# Refining a Nanobody Against a CRISPR-Associated Protein from Thermonema

The target is a CRISPR-associated protein from Thermonema, and the sequence shown may be one domain of it.

Target: MSGQVYKKCLINLSNHPFEGWGEAQKQAAIREFGAVEDLPFPEIPPQWGIEEVNRLAEEMTQQIVERQPLALHLAGEFTFCYQLVKRLEAAGIRCVVATSRRMVQQLADNRKEVRFEFVRFRDYYSLK

Starting nanobody: EVQLVESGGGLVQPGGSLRLSCAASGRIDDDYIMAWFRQAPGQEREFVAGIALEIGATLYADSVRGRFTNSRDNSKNTLYLQMNSLRAEDTAVYYCAARRVRGQRINSPPSDYDYWGQGTLVTVSS

In silico complex, binder last:
Amino acid sequence: MSGQVYKKCLINLSNHPFEGWGEAQKQAAIREFGAVEDLPFPEIPPQWGIEEVNRLAEEMTQQIVERQPLALHLAGEFTFCYQLVKRLEAAGIRCVVATSRRMVQQLADNRKEVRFEFVRFRDYYSLK
Amino acid sequence: EVQLVESGGGLVQPGGSLRLSCAASGRIDDDYIMAWFRQAPGQEREFVAGIALEIGATLYADSVRGRFTNSRDNSKNTLYLQMNSLRAEDTAVYYCAARRVRGQRINSPPSDYDYWGQGTLVTVSS
Repeated sequence: MSGQVYKKCLINLSNHPFEGWGEAQKQAAIREFGAVEDLPFPEIPPQWGIEEVNRLAEEMTQQIVERQPLALHLAGEFTFCYQLVKRLEAAGIRCVVATSRRMVQQLADNRKEVRFEFVRFRDYYSLK
Repeated sequence: EVQLVESGGGLVQPGGSLRLSCAASGRIDDDYIMAWFRQAPGQEREFVAGIALEIGATLYADSVRGRFTNSRDNSKNTLYLQMNSLRAEDTAVYYCAARRVRGQRINSPPSDYDYWGQGTLVTVSS
């Protein structure tokens, strides 16, 4: 049981832990991937150049490959995410990101209500 | 055309070590996955360890993690499997295999691998 459960999961690499996801997003992830395991998004200092970003992406790639998730949900600092997706594609690890529809309702006193509705998990790259 | 030749198999006592080599001839570039499989008598080939050459990422079967280490020598086009703390259940014919990256996992089934060596026998026995 334990080994099979760990291999059938979505790893959530983002700043938004699973417990904080909207119910539609939680249910979609469970339906498609079985379970969700959080992995904290690493700090990407703004002074870093590409060499530092690449080193971190390499380290993270190894950690994710060793866990053999069903897929990785990835959202965060743009340059790190690009490097990580590139590496994980070469290792055959599916990468996705949640998409949302921004809903804005104009209120009577120049105030706005803004909310986000989950739509889907979109693939970063075409599956083979 | 790619040809793979394994070497380094032999008889070793429990707790001992061996280093297997896989010499590749022909063109193995960074667009390849290379892996070690093993087959004990009466069993199917099982994944042992693999490496995605472009990115250097490695994967090990649970049964060997912490005891076996994959590495390569780019100047000699050679993949190594360092096997430490060997046990009787590690006895098998060990095969080197290679395939191109096609979006499949490092531990994809043997049927996904295009090139295979002849195998080298490892026997762990007192």

Every structure here, and every verdict on whether a change strengthened, weakened or preserved binding, was computed, not measured. Residues are numbered sequentially along each chain, not by an antibody scheme.

## 1. Arg99Ile/Arg105Ser

The Arg99Ile/Arg105Ser candidate was set against the current lead, here the starting nanobody, and its predicted binding to the target was found to be far inferior. Both positions lie in CDR3. Arg99 had no steady contact with the target, but the side chain of Arg105 hydrogen-bonded to target Gln68 and to the backbone of target Pro69 and Leu70. No reliable placement emerged for the mutant, so its new contacts cannot be read. Ser105 is shorter and uncharged, and probably could not keep those bonds, though the pair does not show which mutation did the damage. The starting nanobody remained the lead.

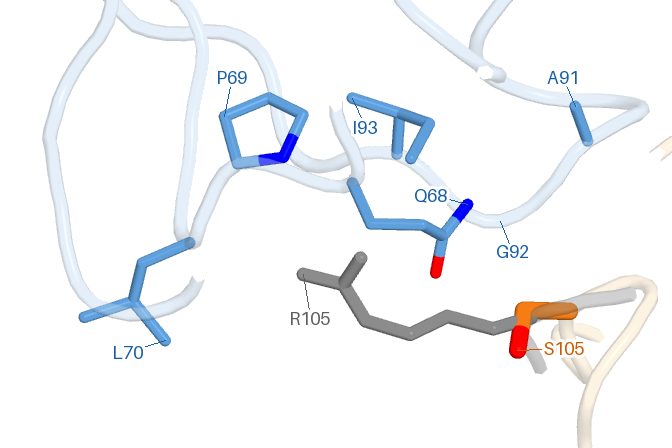
Arg105Ser, with the old side chain in gray, the new one in orange and target residues including Gln68, Pro69 and Leu70 in blue, the variant being laid onto the earlier design's pose. These views use one predicted model apiece and draw its polar contacts as dashes; some don't hold up in repeat predictions, and the text doesn't count them.

## 2. Glu54Met/Leu59Gln

Computationally, the binder carrying Glu54Met/Leu59Gln bound far less favorably than the current lead. In CDR2, Glu54 only grazed target Ala90, whereas Leu59 packed against target Val65 and Gln68. The model gave no trustworthy position for either replacement. A likely factor is polarity: Gln59 is a poorer partner than Leu59 for the greasy side chain of Val65. Met54 changed at the same time, however, so the fall cannot be assigned to Gln59 alone. The lead was unchanged.

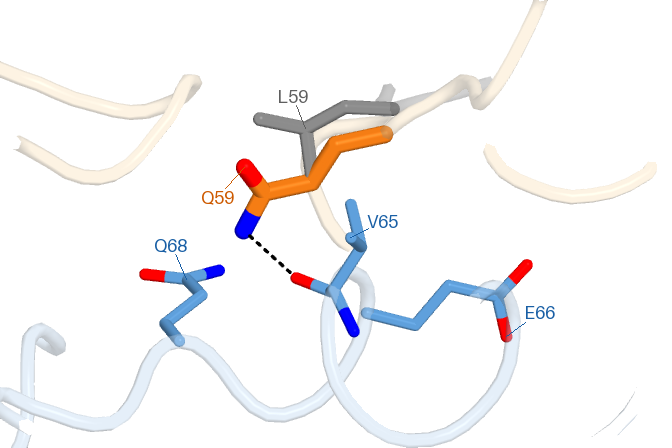
Leu59Gln, shown with target residues Val65, Glu66 and Gln68.

## 3. Ile55Thr/Gly103Tyr

Under Ile55Thr/Gly103Tyr, the predicted affinity of the binder moved sharply downward. Ile55, in CDR2, had packed against target Arg87 and Ala90. Gly103, in CDR3, had made only slight contact with target Glu89 and Gly92. The prediction was too uncertain to show what Thr55 or Tyr103 touched. Thr55 is smaller and more polar than Ile55, which may have cost some packing, but the large step from Gly to Tyr could equally have contributed. The starting nanobody stayed in place.

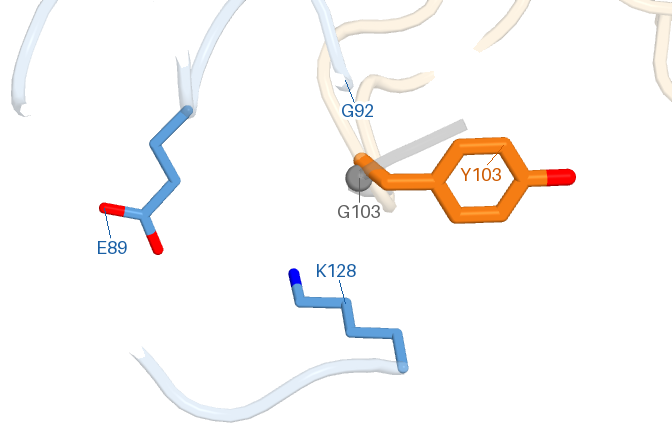
Gly103Tyr, with target residues Glu89, Gly92 and Lys128, the variant being laid onto the earlier design's pose.

## 4. Leu59Gln/Gln104His

The current lead was changed by Leu59Gln/Gln104His, and what followed for predicted binding was severe impairment. Leu59 supplied the CDR2 packing on target Val65 and Gln68, while Gln104, in CDR3, lightly touched target Ala91 and Gly92. Again the complex could not be placed with confidence. Gln59 had now appeared in two poor candidates with different partners, which makes the loss of a nonpolar side chain there a reasonable suspect, though still not an isolated cause. The candidate was set aside.

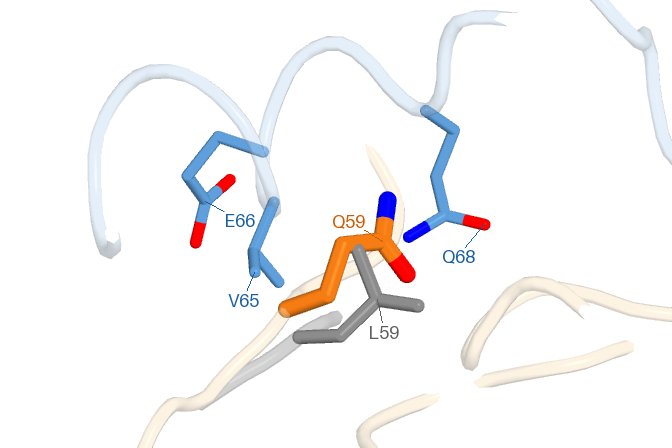
Leu59Gln, shown with target residues Val65, Glu66 and Gln68.

## 5. Ala57Phe/Val101Ile

Under Ala57Phe/Val101Ile, the interface with the target was predicted to become much weaker. Ala57, in CDR2, lay close to target Thr61, Gln62 and Val65 without packing firmly on them. Val101, in CDR3, packed against target Ala90. The computed pose for the mutant was not dependable. Val to Ile is a small change, while Phe57 puts a large ring where only a methyl group had been, so crowding at position 57 is the likelier explanation, though not a proven one. The lead stood.

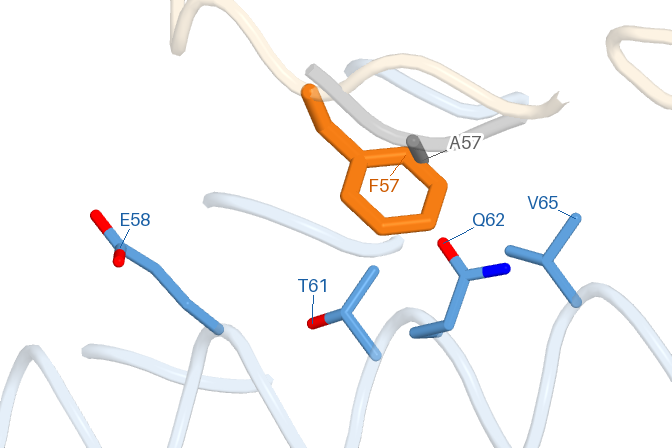
Ala57Phe, shown with target residues Glu58, Thr61, Gln62 and Val65.

## 6. Ile55Trp/Asn107Gln

Consider Ile55Trp/Asn107Gln. Relative to the current lead, the predicted affinity of this binder for the target was greatly lowered. Ile55 packed on target Arg87 and Ala90, and Asn107, in CDR3, made a marginal contact with target Gln68. Neither new side chain could be located reliably. Trp55 is much bulkier than Ile55 and may not have fitted the existing arrangement, but Gln107 is also longer than Asn107, and the pair leaves their shares unresolved. The starting nanobody was kept.

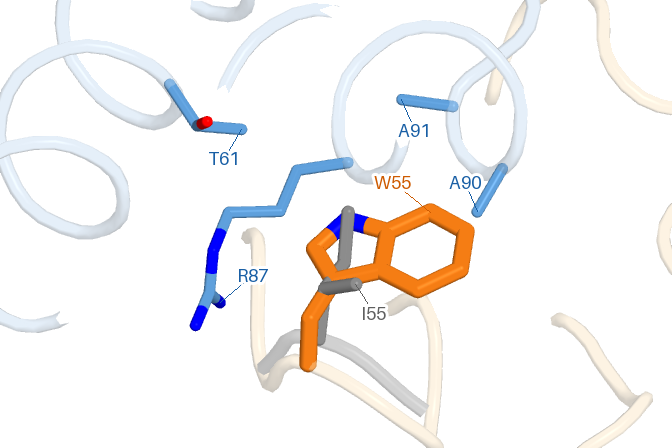
Ile55Trp, with target residues Thr61, Arg87, Ala90 and Ala91, the variant being laid onto the earlier design's pose.

## 7. Gly103Ala/Arg105Glu

The Gly103Ala/Arg105Glu candidate was set against the current lead, and its predicted binding was found to be far inferior. Gly103 barely met target Glu89 and Gly92, while Arg105 held its hydrogen bonds to Gln68 and to the backbone of Pro69 and Leu70. With no credible pose for the mutant, the fate of those contacts is unknown. Glu105 reverses the charge of Arg105, a drastic change that may explain much of the drop. The lead did not change.

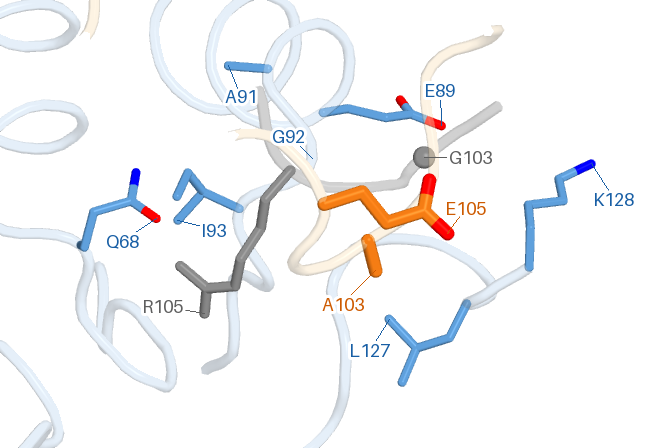
Arg105Glu and Gly103Ala, with target residues including Gln68, Glu89, Gly92 and Lys128.

## 8. Gly103Trp/Arg105Pro

Computationally, the binder carrying Gly103Trp/Arg105Pro bound favorably compared with the current lead, and it became the new lead. The binder shifted on the target. Trp103 packed on target Arg94, Asp123, Tyr125, Ser126 and Leu127 and hydrogen-bonded to Tyr125, where Gly103 had offered almost nothing. Pro105 gave up the hydrogen bonds of Arg105 but packed on target Tyr6 and Gln68. Elsewhere, Ala52 gained packing on Ala91, Glu54 on Ala90 and Leu59 on Glu66. The broad aromatic surface of Trp103 plausibly helped, but the shift and the paired mutations prevent a clean assignment.

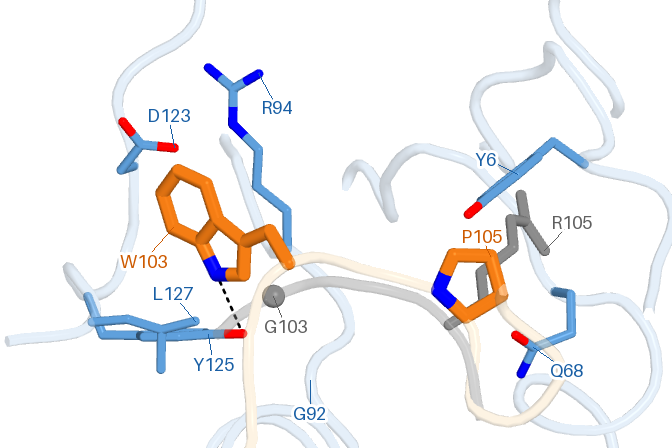
Gly103Trp and Arg105Pro, with target residues including Tyr6, Gln68, Arg94, Tyr125 and Leu127, the old binder being laid onto the new pose.

## 9. Thr58Ser/Trp103Gln

Under Thr58Ser/Trp103Gln, the predicted affinity of the binder did not noticeably move. Thr58, in CDR2, used its backbone to hydrogen-bond to target Gln62, and Ser58 did the same, as expected of a bond that does not depend on the side chain. Gln103 kept packing on target Arg94 and Leu127 but lost the other contacts of Trp103, including the hydrogen bond to Tyr125. The contacts do not explain why that loss carried no predicted cost. With no gain to carry forward, the Trp103/Pro105 binder remained the lead.

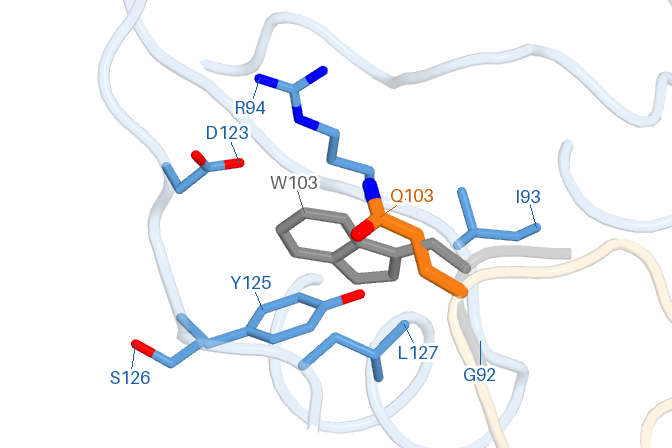
Trp103Gln, shown with target residues including Arg94, Asp123, Tyr125 and Leu127.

## 10. Thr58Val/Pro105Phe

The current lead was changed by Thr58Val/Pro105Phe, and the consequence for predicted binding was severe impairment. Before the change, the backbone of Thr58 hydrogen-bonded to target Gln62, and Pro105 packed on target Tyr6 and Gln68. The mutant's pose was too doubtful to interpret. Phe105 is considerably larger than Pro105 and may have been hard to accommodate, but Val58 was introduced alongside it, so this remains a guess. The lead was retained.

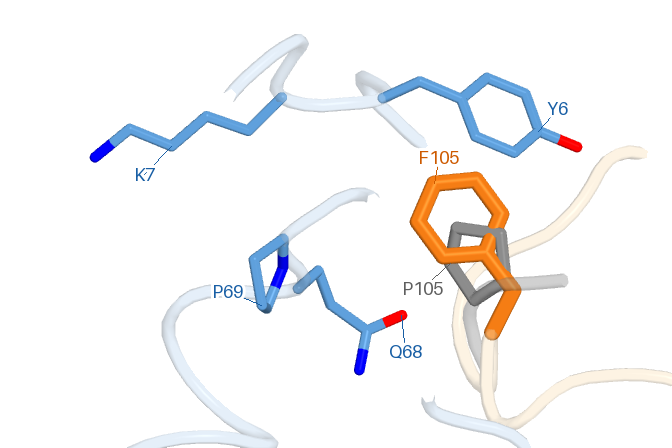
Pro105Phe, with target residues Tyr6, Lys7, Gln68 and Pro69, the variant being laid onto the earlier design's pose.

## 11. Asp31Tyr/Leu59Tyr

Under Asp31Tyr/Leu59Tyr, the interface with the target was predicted to become much stronger, and this candidate became the lead. Asp31, in CDR1, had made no steady contact. Tyr31 packed on target Glu89 and Lys128, and its side chain hydrogen-bonded to Glu89 and to the backbone of Lys128. Tyr59 packed on Glu66 and Gln68, just as Leu59 had. Arg65 also formed a salt bridge with target Glu66, Arg100 hydrogen-bonded to the backbone of Lys128, and Glu44 packed on Met1, while Val101 lost its packing on Ala90. The new contacts point toward Tyr31, whose ring can both pack and hydrogen-bond, but do not isolate it.

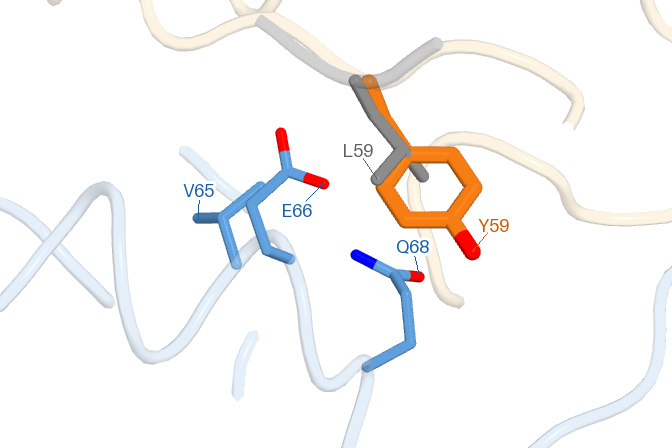
Leu59Tyr, shown with target residues Val65, Glu66 and Gln68.

## 12. Ile33Trp/Trp103His

Consider Ile33Trp/Trp103His. Relative to the current lead, the predicted affinity of this binder was greatly lowered. Ile33, in CDR1, had only brushed target Ala90, and Trp33 found no steady contact. His103 hydrogen-bonded to the backbone of target Gly92 and packed on Leu127, but the contacts of Trp103 with Arg94, Asp123 and Tyr125 disappeared. Tyr31 also lost both hydrogen bonds and its packing on Glu89, while Ile106 gained packing on Gln68. The bulk of Trp33 may have disturbed Tyr31 in the same loop, though His103 could share the blame. The lead was kept.

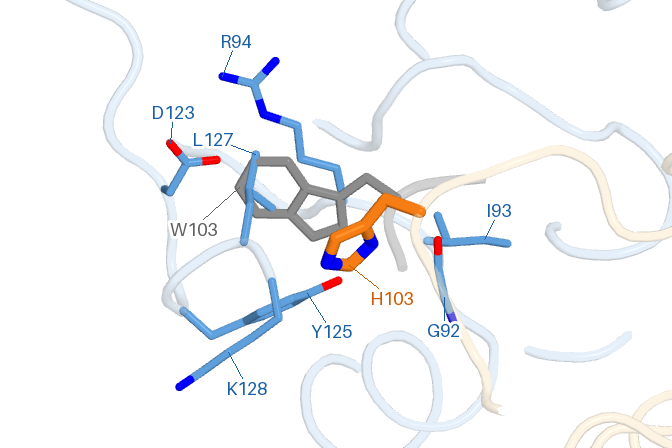
Trp103His, shown with target residues including Gly92, Arg94, Asp123, Tyr125 and Leu127.

## 13. Tyr31Asp/Gln104Lys

The Tyr31Asp/Gln104Lys candidate was set against the current lead, and its predicted binding was found to be far inferior. Asp31 recovered none of Tyr31's contacts with target Glu89 and Lys128. Lys104 merely grazed Gly92, and the backbone hydrogen bond from position 104 to target Tyr6 was gone. Packing of Glu44 on Met1 and Ile55 on Arg87 was also lost, as was the bond from Arg100 to the Lys128 backbone; Ala57 gained packing on Val65. Asp31 is negatively charged, as is Glu89, which may make it a poor neighbor. The lead again stood.

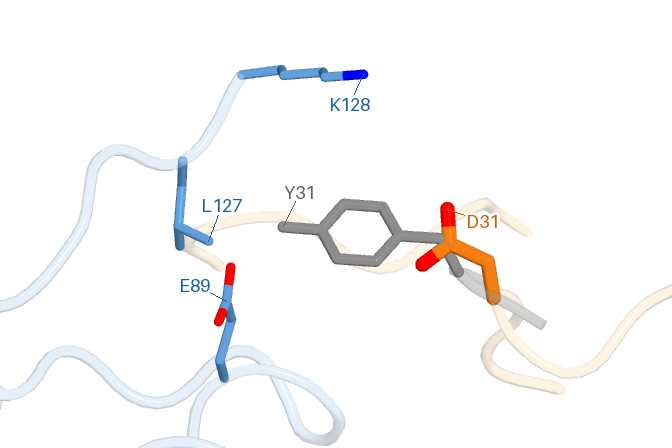
Tyr31Asp, shown with target residues Glu89, Leu127 and Lys128.

## 14. Ile55Tyr/Tyr59Leu

Computationally, the binder carrying Ile55Tyr/Tyr59Leu bound favorably compared with the current lead, and it took over as lead. Tyr55 kept the packing of Ile55 on target Arg87 and Ala90 and added Lys86. Leu59, the original residue, packed on Val65 and Glu66 instead of Glu66 and Gln68. Val101 regained Ala90, while Glu44 lost Met1, Glu54 lost Ala90 and Trp103 lost Asp123. The larger surface of Tyr55 may account for part of the gain, but restoring Leu59 may also have helped.

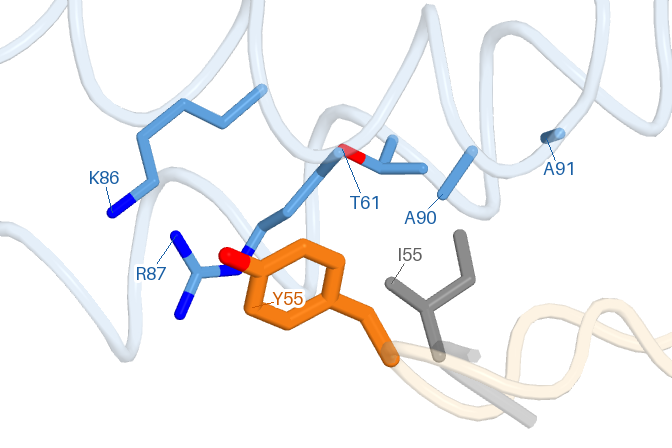
Ile55Tyr, shown with target residues Thr61, Lys86, Arg87, Ala90 and Ala91.

## 15. Tyr31Thr/Tyr55Ala

Under Tyr31Thr/Tyr55Ala, the predicted affinity of the binder moved sharply downward. Thr31 made no steady contact, so the links of Tyr31 to target Glu89 and Lys128 vanished. Ala55 packed only on Ala90 and Ala91, leaving Lys86 and Arg87. The salt bridge from Arg65 to Glu66 and the bond from Arg100 to the Lys128 backbone were lost too, outweighing small gains by Glu54 on Ala90 and Ala57 on Val65. Removing two aromatic rings at once probably stripped away too much contact surface, but their separate contributions are unknown. The candidate was not carried forward.

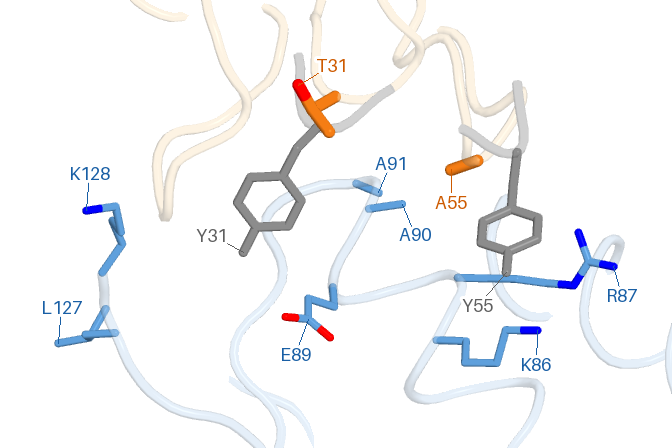
Tyr55Ala and Tyr31Thr, shown with target residues including Lys86, Arg87, Glu89, Ala90 and Lys128.

## The Best Design

The best design was the Ile55Tyr/Tyr59Leu candidate. It differs from the starting nanobody by Asp31Tyr, Ile55Tyr, Gly103Trp and Arg105Pro, and its predicted binding is far stronger.

Final nanobody: EVQLVESGGGLVQPGGSLRLSCAASGRIDDYYIMAWFRQAPGQEREFVAGIALEYGATLYADSVRGRFTNSRDNSKNTLYLQMNSLRAEDTAVYYCAARRVRWQPINSPPSDYDYWGQGTLVTVSS

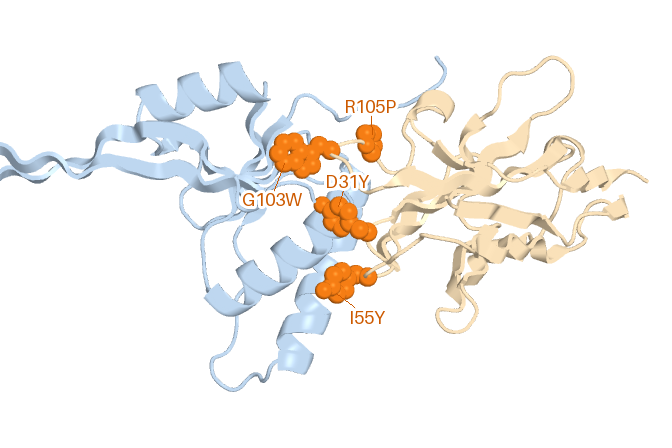
The whole final complex, with the target in pale blue, the binder in pale orange and the side chains that differ from the start as orange spheres.

## What This Target Wants from a Binder

The predictions favor Tyr at binder position 31, where it can pack on target Glu89 and Lys128 and hydrogen-bond there; Asp and Thr both lost these contacts in weaker candidates. At position 55 they favor Tyr, set against Lys86, Arg87 and Ala90. Thr, Trp and Ala there all accompanied large losses, so neither a small side chain nor just any aromatic ring is a safe substitute.

Position 59 seems to need packing surface near Val65 and Glu66. Leu and Tyr both served in leads, while Gln failed in two pairings. Position 58 contributes through its backbone, and Ser was tolerated. At position 103, Trp makes the widest contact, yet Gln was predicted to do about as well, so Trp looks useful but not essential. Pro suits position 105 in the final pose, whereas Ser, Glu and Phe appeared only in weaker candidates.

It also seems prudent to keep Ala57 small, to leave Ile33 alone, and to preserve the supporting contacts of Arg65 with Glu66 and Arg100 with the Lys128 backbone. Because every candidate carried two mutations, these remain preferences drawn from predictions, not isolated effects.